Swaps in a minibinder against a Peregrinibacteria response regulatory domain

The target was a response regulatory domain-containing protein from Candidatus Peregrinibacteria. Its binding site combined helical surface near the start of the chain with loops, a little strand and another helix from later in the sequence.

Target sequence: MIFLIADDSAGKTLMLKTLIKKSGIEAHIVTATTTETAKQLIDSHTIDAAFVDYEMPTENGPAVIAYLRNNQPEARIALASSSDNSARQAEAMEAGAETCICTSYAPDTVEETVLNLLESWK

Starting binder, a 65-residue minibinder: QEMREMLEYLDEEDLEIFEELRKRYDDEELIAIWRYFQDFRERNPDDEVARAVFRRILKILLEAQ

Computed backbone of the complex, before any changes:
């Protein structure tokens, strides 16, 4: 399973990788810290699942979400943001995300939410 | 400086957990986790809750290996 993490925060990326490992998914994880690199990875890989941050250098995450959905309609996509702003979440859903995760909630909440999502993506 | 701030934030029990993590993660990774924790603190300024949260984050990292 090829997993894209598009996020410029090393800490969020490490937490998401940790949770993917705890889920038991056999994942090959590719990471991008810019929208440009994320699009290049989408061009060169079949992405099975993605966590995409809202705030990234130059363009916001919905641009990556839309690019992935348009190029790979079967990919599983979630916004993974430190904000629970409803307008940003709606923007991500309109771009093609199936759900939104707030990574700044309490760690037990984040763990439960992410592991449940990952179970549904198996 | 961030490493010093993080170390000053930890109590004796958390320092033991942190020292185990230093065997598995480099300082840049641990500072990145400290920054991740700041997102939670910004949302929830209660110090007692925040300390429990940081301890839980460190334990999640430890449990993954």
């Amino acid at each position: 399973m090829i997993f894209l993490i598009a996020d410029d925060s090393a800490g969020k990326t490490l937490m998401l990788k940790t949770l993917i490992k705890k889920s038991g998914i056999e994942a090959h994880i590719v990471t991008a810290t810019t929208t440009e690199t994320a699009k290049q990875l989408i061009d060169s890989h079949t992405i099975d699942a993605a966590f995409v941050d809202y705030e990234m250098p130059t363009e916001n995450g919905p641009a990556v979400i839309a690019y992935l959905r348009n190029n790979q309609p079967e990919a599983r996509i979630a916004l993974a943001s430190s904000s629970d702003n409803s307008a940003r979440q709606a923007e991500a859903m309109e771009a093609g995300a199936e759900t939104c995760i707030c990574t700044s909630y309490a760690p037990d909440t984040v763990e439960e939410t992410v592991l449940n999502l990952l179970e549904s993506w198996k | 400086q961030e490493m010093r701030e993080m170390l000053e934030y930890l109590d004796e029990e958390d320092l033991e957990i942190f020292e185990e993590l230093r065997k598995r993660y480099d300082d840049e990774e641990l500072i990145a986790i400290w920054r991740y924790f700041q997102d939670f603190r910004e949302r929830n300024p209660d110090d007692e809750v925040a300390r429990a949260v940081f301890r839980r984050i460190l334990k999640i990292l430890l449990e993954a290996q």

On one side of the site, a helical stretch of the target from Ala10 to Lys22 presented small residues (Ala10, Gly11), hydrophobic ones (Leu14, Met15) and lysines (Lys12, Lys21, Lys22). On the other side lay the target loops Ser82 to Asp84 and Thr103 to Ala106, the second leading into a helix bearing Pro107, Asp108 and Glu111. The starting binder met this surface mainly with helices 3 and 4.

Every structure and every effect on binding described here was a computer prediction, and none was measured. Each design was made from the current lead, meaning the best design up to that point, and was compared with it. Swaps always refer to binder positions.

Design 1. A50Q, in helix 4, made the binder more likely to bind than the starting sequence, by the model. Neither the alanine nor the longer, polar glutamine kept in touch with the target. Further along the helix, binder Ile57 gained a contact with target Met15, but the contacts offered no direct explanation for the improvement. This design became the current lead.

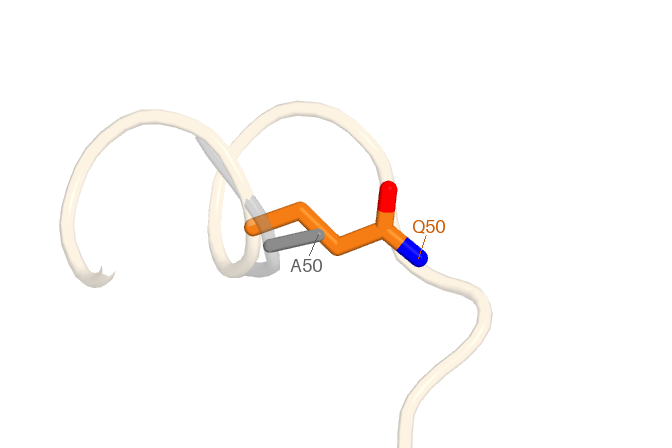
The A50Q swap, with no target residue near enough to draw; close-ups show the old side chain in gray, the new one in orange and any target residues in blue. In every panel, a dashed line is a polar contact in that particular model; the text counts only contacts that most of the models share.

Design 2. The charge reversal E63K, in helix 4, was predicted to weaken binding. Binder Glu63 had formed a salt bridge with target Lys22 while lying near the like-charged target Glu111. Lysine gave up that bridge and found no lasting partner, not even Glu111. The attraction to Lys22 therefore seemed to be worth more than the nearby repulsion cost, and Glu63 stayed.

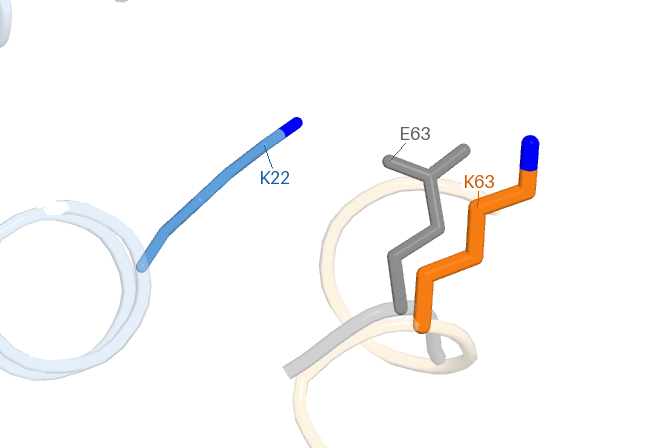
The E63K swap beside target Lys22.

Design 3. Q65N shortened the binder's last residue and left predicted binding about the same. Both amide side chains only grazed target Lys21. Binder Ile57 lost its contact with target Met15 at no evident cost, which suggested that this contact alone had not produced the gain in design 1. The swap was not kept.

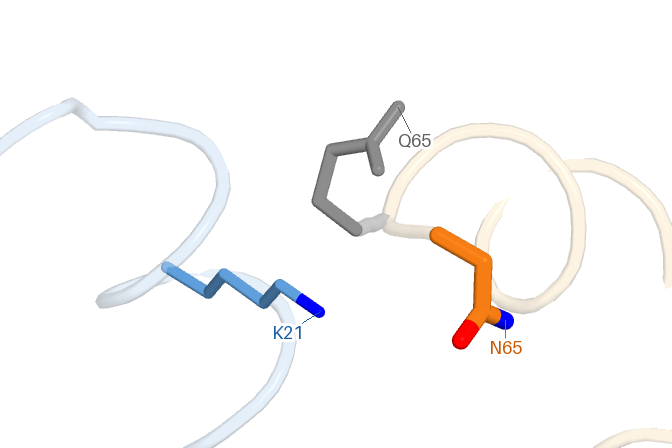
The Q65N swap beside target Lys21.

Design 4. With I60H in helix 4, the binder was less likely to bind, by the model. Ile60 had rested against target Met15, Pro107 and Glu111. Histidine stayed against Pro107 and Glu111 and added hydrogen bonds to target Asp108 and Glu111, but it left Met15. Binder Ile57 also came away from target Met15, and binder Leu61 from target Thr18. The new polar bonds apparently did not repay the lost nonpolar packing, perhaps because polar groups must shed water before they can pair. The current lead kept Ile60.

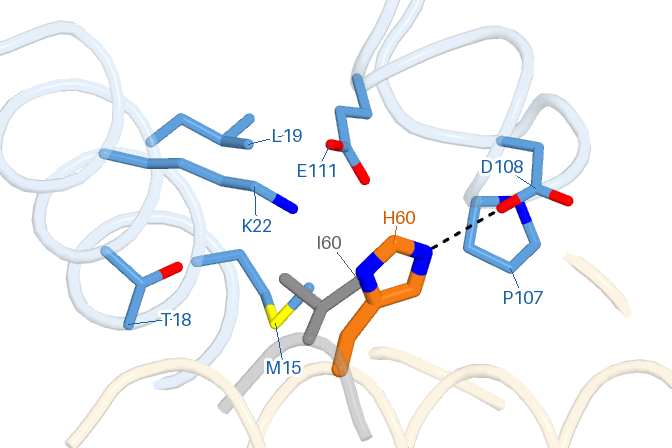
The I60H swap among target Met15, Thr18, Leu19, Lys22, Pro107, Asp108 and Glu111.

Design 5. E29R reversed a charge in helix 3 and made no appreciable difference to predicted binding. Glutamate and arginine each brushed target Leu14, a nonpolar side chain with little reason to prefer either charge. Elsewhere, binder Glu63 no longer lay close to target Glu111, but easing that repulsion brought no visible benefit. The current lead stood.

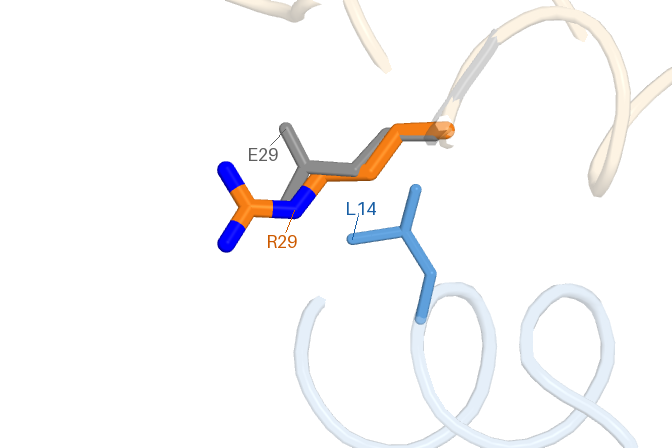
The E29R swap beside target Leu14.

Design 6. V53G, which removed a side chain from helix 4, was predicted to strengthen binding greatly. Val53 had sat against target Pro107, whereas glycine hardly reached it. Binder Phe40 now met Pro107, and binder Ala64 met target Lys22. In exchange, binder Arg56 lost its salt bridge with target Asp108, and binder Ile60 lost touch with Pro107. Glycine usually costs a helix some stability, so the size of the gain suggested that valine had been in the way and that its removal let the binder settle better around the rigid proline. This design, carrying A50Q and V53G, became the current lead.

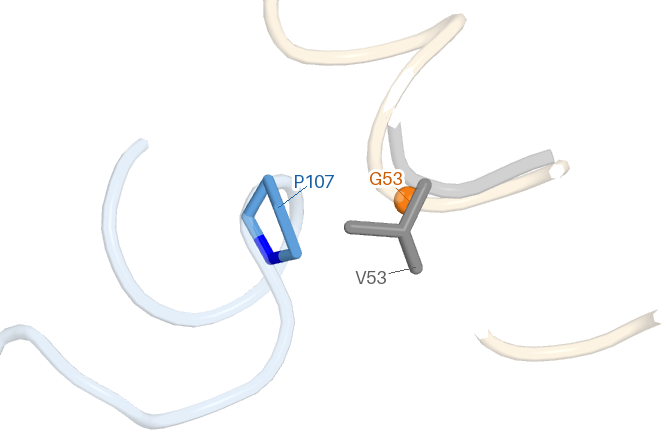
The V53G swap beside target Pro107.

Design 7. After E19R in helix 2, the binder was about as likely to bind as before, by the model. Position 19 lay outside the interface with either side chain, so the reversed charge had no regular partner on the target. The swap was set aside.

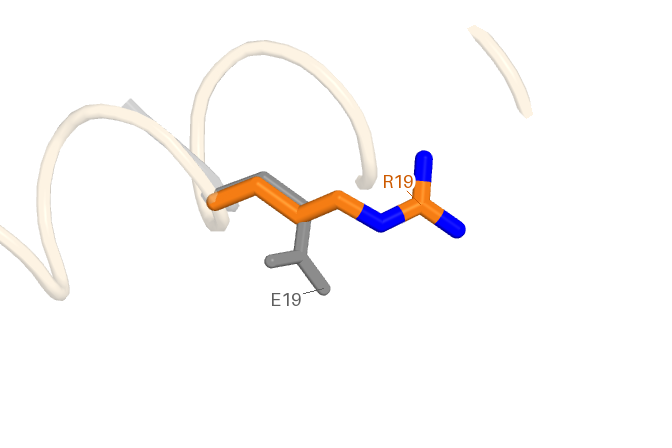
The E19R swap, with no target residue near enough to draw.

Design 8. D39E lengthened an acidic side chain in helix 3, and predicted binding held roughly level. Asp39 had lain against target Ser82 and Ser104. Glutamate made only glancing contact with those serines and with target Lys12 and Thr103, and it formed no salt bridge with the lysine. A wider but lighter touch seemed an even trade, and the current lead was unchanged.

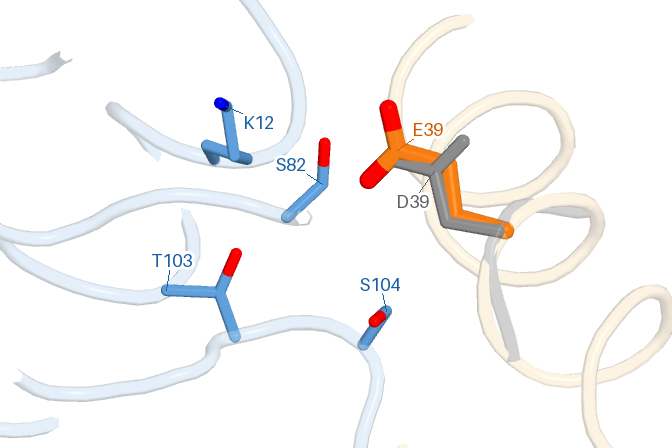
The D39E swap with target Lys12, Ser82, Thr103 and Ser104.

Design 9. A32L, Y36L and F40L in helix 3, together with E63A in helix 4, made the binder far less likely to bind, by the model. In the current lead, Ala32 touched target Ala10, and Tyr36 lay across target Gly11, Lys12 and Met15 while hydrogen bonding to the backbone of target Thr103. Binder Phe40 covered target Tyr105, Ala106 and Pro107, and binder Glu63 paired with target Lys22. The variant could not be placed reliably on the target, so its contacts were unknown. Removing both aromatic rings and the acid plausibly took away too much of the interface, though the blame could not be divided among the swaps. None was kept.

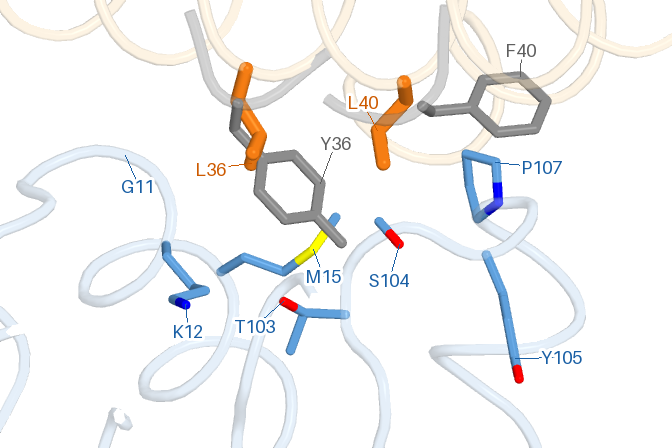
The Y36L and F40L swaps with target Gly11, Lys12, Met15, Thr103, Ser104, Tyr105 and Pro107.

Design 10. R35G, in helix 3, was predicted to neither strengthen nor weaken binding noticeably. Although it neighbored binder Tyr36, Arg35 had no persistent contact with the target, and neither did glycine. Belonging to an interface helix was evidently not enough to make a side chain important. The swap was not carried forward.

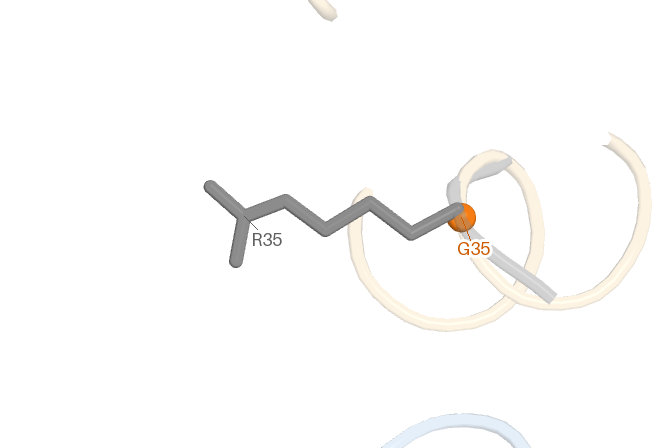
The R35G swap, with no target residue within drawing range.

Design 11. The single swap F40A, in helix 3, was predicted to weaken binding sharply. The phenyl ring had spanned target Tyr105, Ala106 and Pro107, while alanine reached only target Ser104. Binder Asp39 also lost target Ser82 and Ser104, and binder Ala64 lost target Lys22. These wider losses suggested that the ring both buried nonpolar surface and helped to seat the two interface helices. Phe40 stayed.

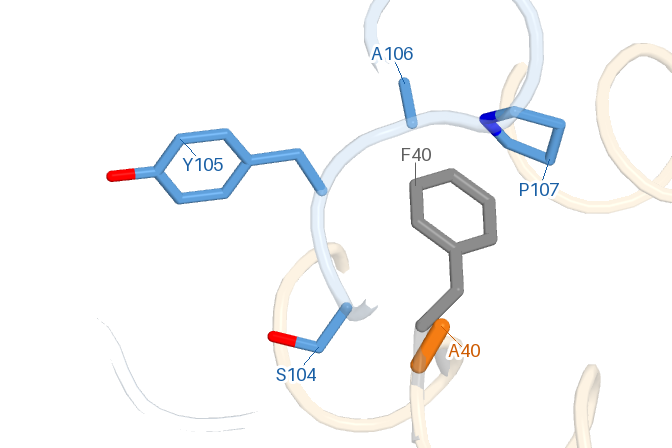
The F40A swap with target Ser104, Tyr105, Ala106 and Pro107.

Design 12. K59Q removed a positive charge from helix 4 with essentially no effect on predicted binding. Neither lysine nor glutamine engaged the target, in contrast to the adjacent binder Ile60. The current lead remained in place.

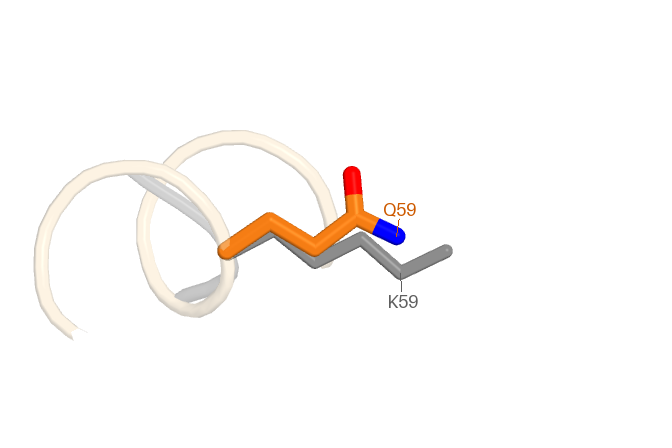
The K59Q swap, with no target residue close enough to appear.

Design 13. By the model, R4Q in helix 1 left the likelihood of binding about where it was. The position made no lasting contact with the target whether charged or neutral, which fitted the flat result. Arg4 was retained.

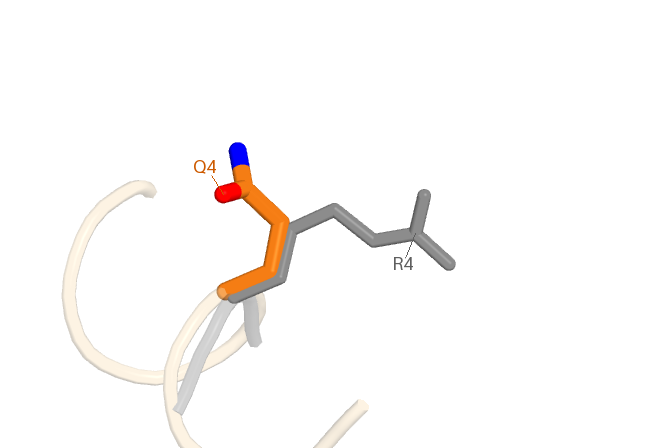
The R4Q swap, with no target residue near enough to draw.

Design 14. A32S and I33L in helix 3, combined with I60V and A64I in helix 4, were predicted to weaken binding. Binder Ser32 kept target Ala10 and added a hydrogen bond to the backbone of target Gly11. Binder Leu33 met target Leu14 and Met15, as isoleucine had. The smaller Val60 held target Met15 but exchanged target Glu111 for Thr18, and the larger Ile64 spread from target Lys22 onto Thr18 and Lys21. Elsewhere, binder Leu61 gained target Leu14, while binder Asp39 lost target Ser82 and binder Ile57 lost target Met15. The reshaped side chains may have shifted the binder into a poorer fit despite the new contacts, but no single cause could be identified. All four swaps were dropped.

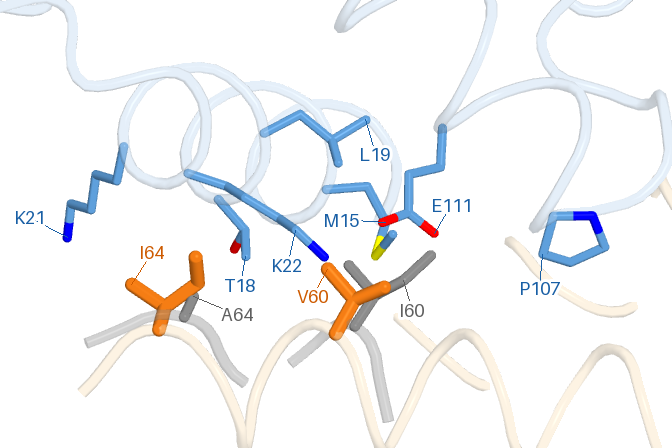
The I60V and A64I swaps among target Met15, Thr18, Leu19, Lys21, Lys22, Pro107 and Glu111.

Design 15. G53Y put an aromatic ring into helix 4, and the design was far less likely to bind, by the model. Where glycine had skimmed target Pro107, tyrosine pressed against both Ala106 and Pro107. Binder Arg56 regained its salt bridge with target Asp108, and binder Ile33 and Phe40 picked up target Gly11 and Ser104, respectively. Binder Asp39 lost target Ser104, and binder Ile57 lost target Met15. Read alongside design 6, this implied that bulk at position 53 hindered the fit, even when it made contacts of its own and came with an extra salt bridge. Gly53 stayed.

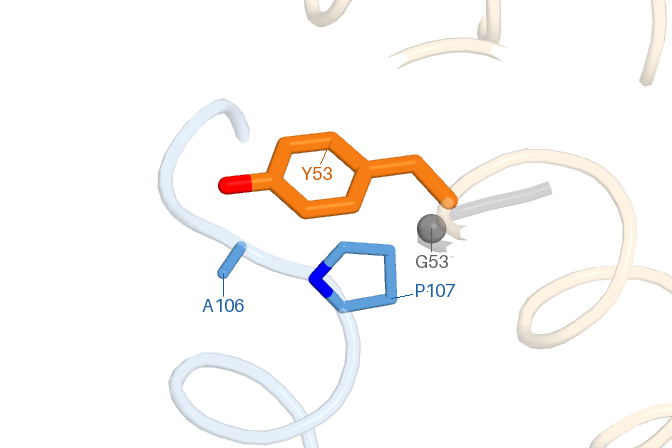
The G53Y swap beside target Ala106 and Pro107.

Design 16. Y36L and R43W in helix 3, G53L in helix 4 and Q65A at the chain's end were together predicted to weaken binding by a wide margin. Binder Leu36 kept only target Gly11, losing Lys12, Met15 and the hydrogen bond to the Thr103 backbone. Binder Arg43 had formed a salt bridge with target Asp84, hydrogen bonded to Ser104 and lain along Ser104 and Tyr105, and tryptophan held none of these. Binder Leu53 met target Ala106 and Pro107, as tyrosine had, and the bridge from binder Arg56 to target Asp108 returned again. Binder position 65 lost a backbone hydrogen bond to target Lys21. Among other shifts, binder Asp39 left target Ser82 and Ser104, and binder Phe40 traded target Ala106 for Ser104. Lost polar anchors and renewed crowding were both plausible causes, and they could not be separated. The design was discarded.

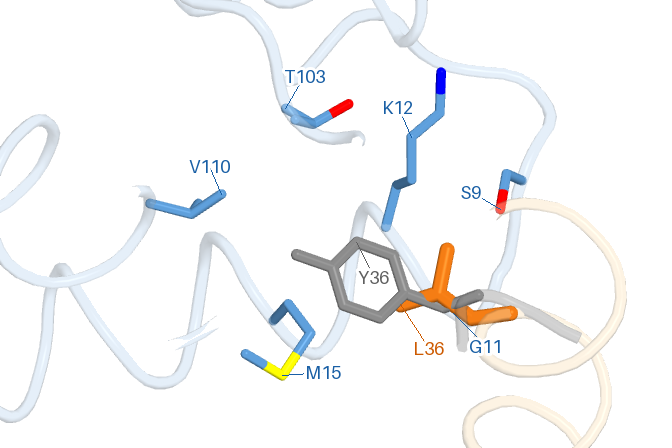
The Y36L swap with target Ser9, Gly11, Lys12, Met15, Thr103 and Val110.

Design 17. Q1S at the chain's start, R24Y in helix 2, and D39E and E42K in helix 3 made the binder more likely to bind, by the model. Positions 1, 24 and 42 had no sustained contact with the target before or after. Binder Glu39 touched target Ser82 and Ser104 more lightly than aspartate had, so the contacts did not explain the gain. Since D39E alone had been neutral in design 8, the benefit presumably involved the other swaps or their combination, perhaps through the binder's own fold or charge distribution. All four were carried into the current lead.

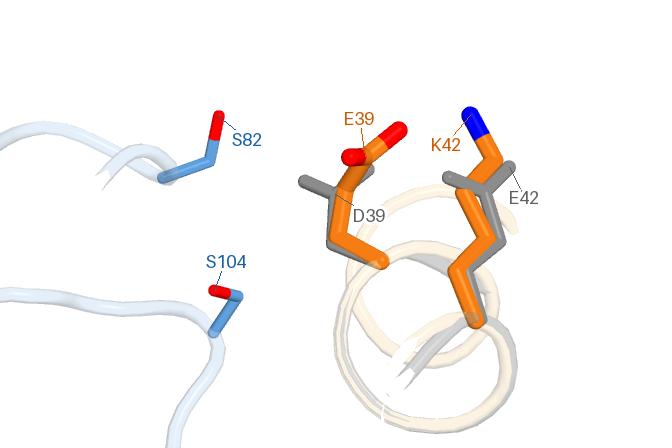
The D39E and E42K swaps with target Ser82 and Ser104.

Design 18. E29K, A32G, Y36R and E39V, all in helix 3, were predicted to weaken binding severely. In the current lead, Glu29 and Ala32 rested on target Leu14 and Ala10, respectively, and Glu39 skirted target Ser82 and Ser104. Binder Tyr36 linked target Gly11, Lys12 and Met15 to the Thr103 backbone. The model found no dependable arrangement for the new complex. Arginine at 36 would have removed the ring and brought a positive charge near target Lys12, and glycine and valine might have loosened the helix, but these remained inferences about a combined change. None of the swaps was kept.

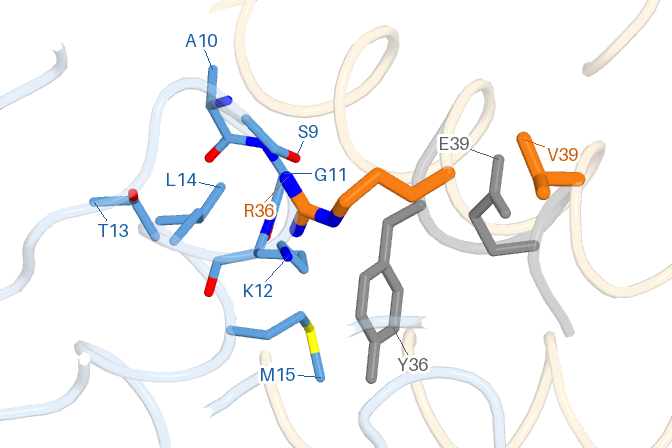
The Y36R and E39V swaps, with the variant laid onto the earlier design's pose beside target residues Ser9 through Met15.

Design 19. With A32T in helix 3, predicted binding was essentially unchanged. Threonine lay against target Ala10 just as alanine had, and its hydroxyl gained no hydrogen bond to the target. The position appeared to accept a slightly larger side chain without profiting from it, and Ala32 was retained.

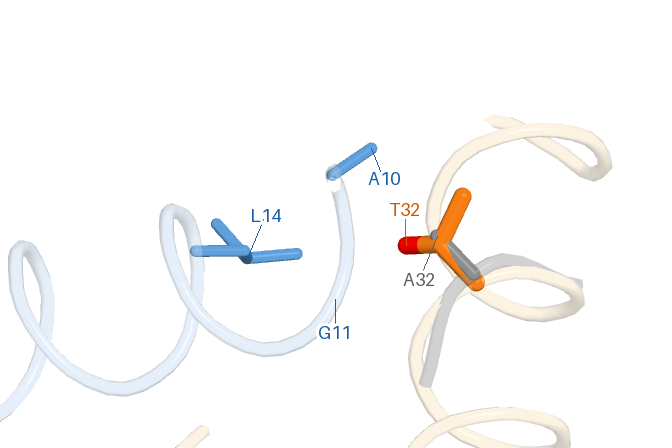
The A32T swap with target Ala10, Gly11 and Leu14.

The best design overall was design 17, which carried Q1S, R24Y, D39E, E42K, A50Q and V53G. By the model it was far more likely to bind than the starting binder, and its interface was predicted with confidence.

Final binder sequence: SEMREMLEYLDEEDLEIFEELRKYYDDEELIAIWRYFQEFRKRNPDDEVQRAGFRRILKILLEAQ

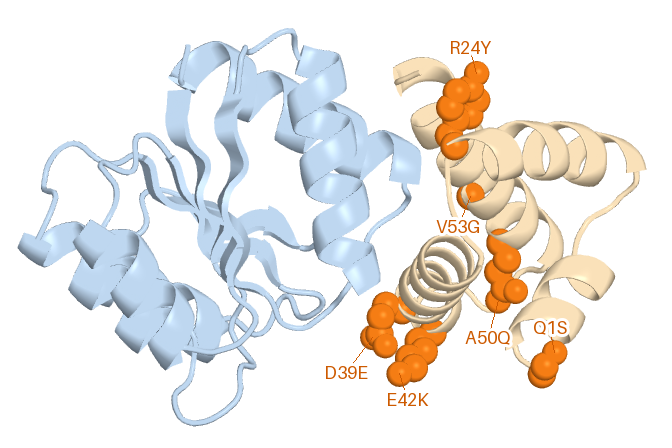
The whole final complex, with the target in pale blue, the binder in pale orange and the side chains that differ from the start as orange spheres.

Against this target, the predictions favored a binder whose helix 3 carried two aromatic rings followed by an arginine. Binder Phe40, covering target Tyr105 to Pro107, had the clearest support, because trimming it to alanine was very costly on its own. Binder Tyr36 offered a ring to target Gly11, Lys12 and Met15 and a hydrogen bond to the Thr103 backbone. Binder Arg43 supplied a positive charge for target Asp84 and hydrogen bonds to Ser104 and the Ser82 backbone. Every design that replaced Tyr36 or Arg43 fared much worse, although neither was changed alone.

Around target Leu14, Met15 and Thr18, the favored surface was aliphatic, made up of binder Ile33, Ile57, Ile60 and Leu61, with isoleucine preferred to histidine at 60. Complementary charges bordered this patch: binder Glu63 paired with target Lys22, and binder Arg56, which was never swapped, paired with target Glu111. Opposite target Pro107, the predictions favored leaving room, and glycine at binder position 53 did far better than valine or tyrosine.

The changes to avoid, by the model, were bulk at binder position 53, loss of the ring at 40 and probably at 36, a polar replacement at 60 and a positive charge at 63. The single swaps tried at binder positions 4, 19, 29, 32, 35, 39, 59 and 65 mattered little, while the gains from A50Q and the swaps of design 17 had no clear explanation at the interface. Added hydrogen bonds and salt bridges did not reliably improve predicted binding, which appeared to depend more on how well helices 3 and 4 fitted around target Met15 and Pro107.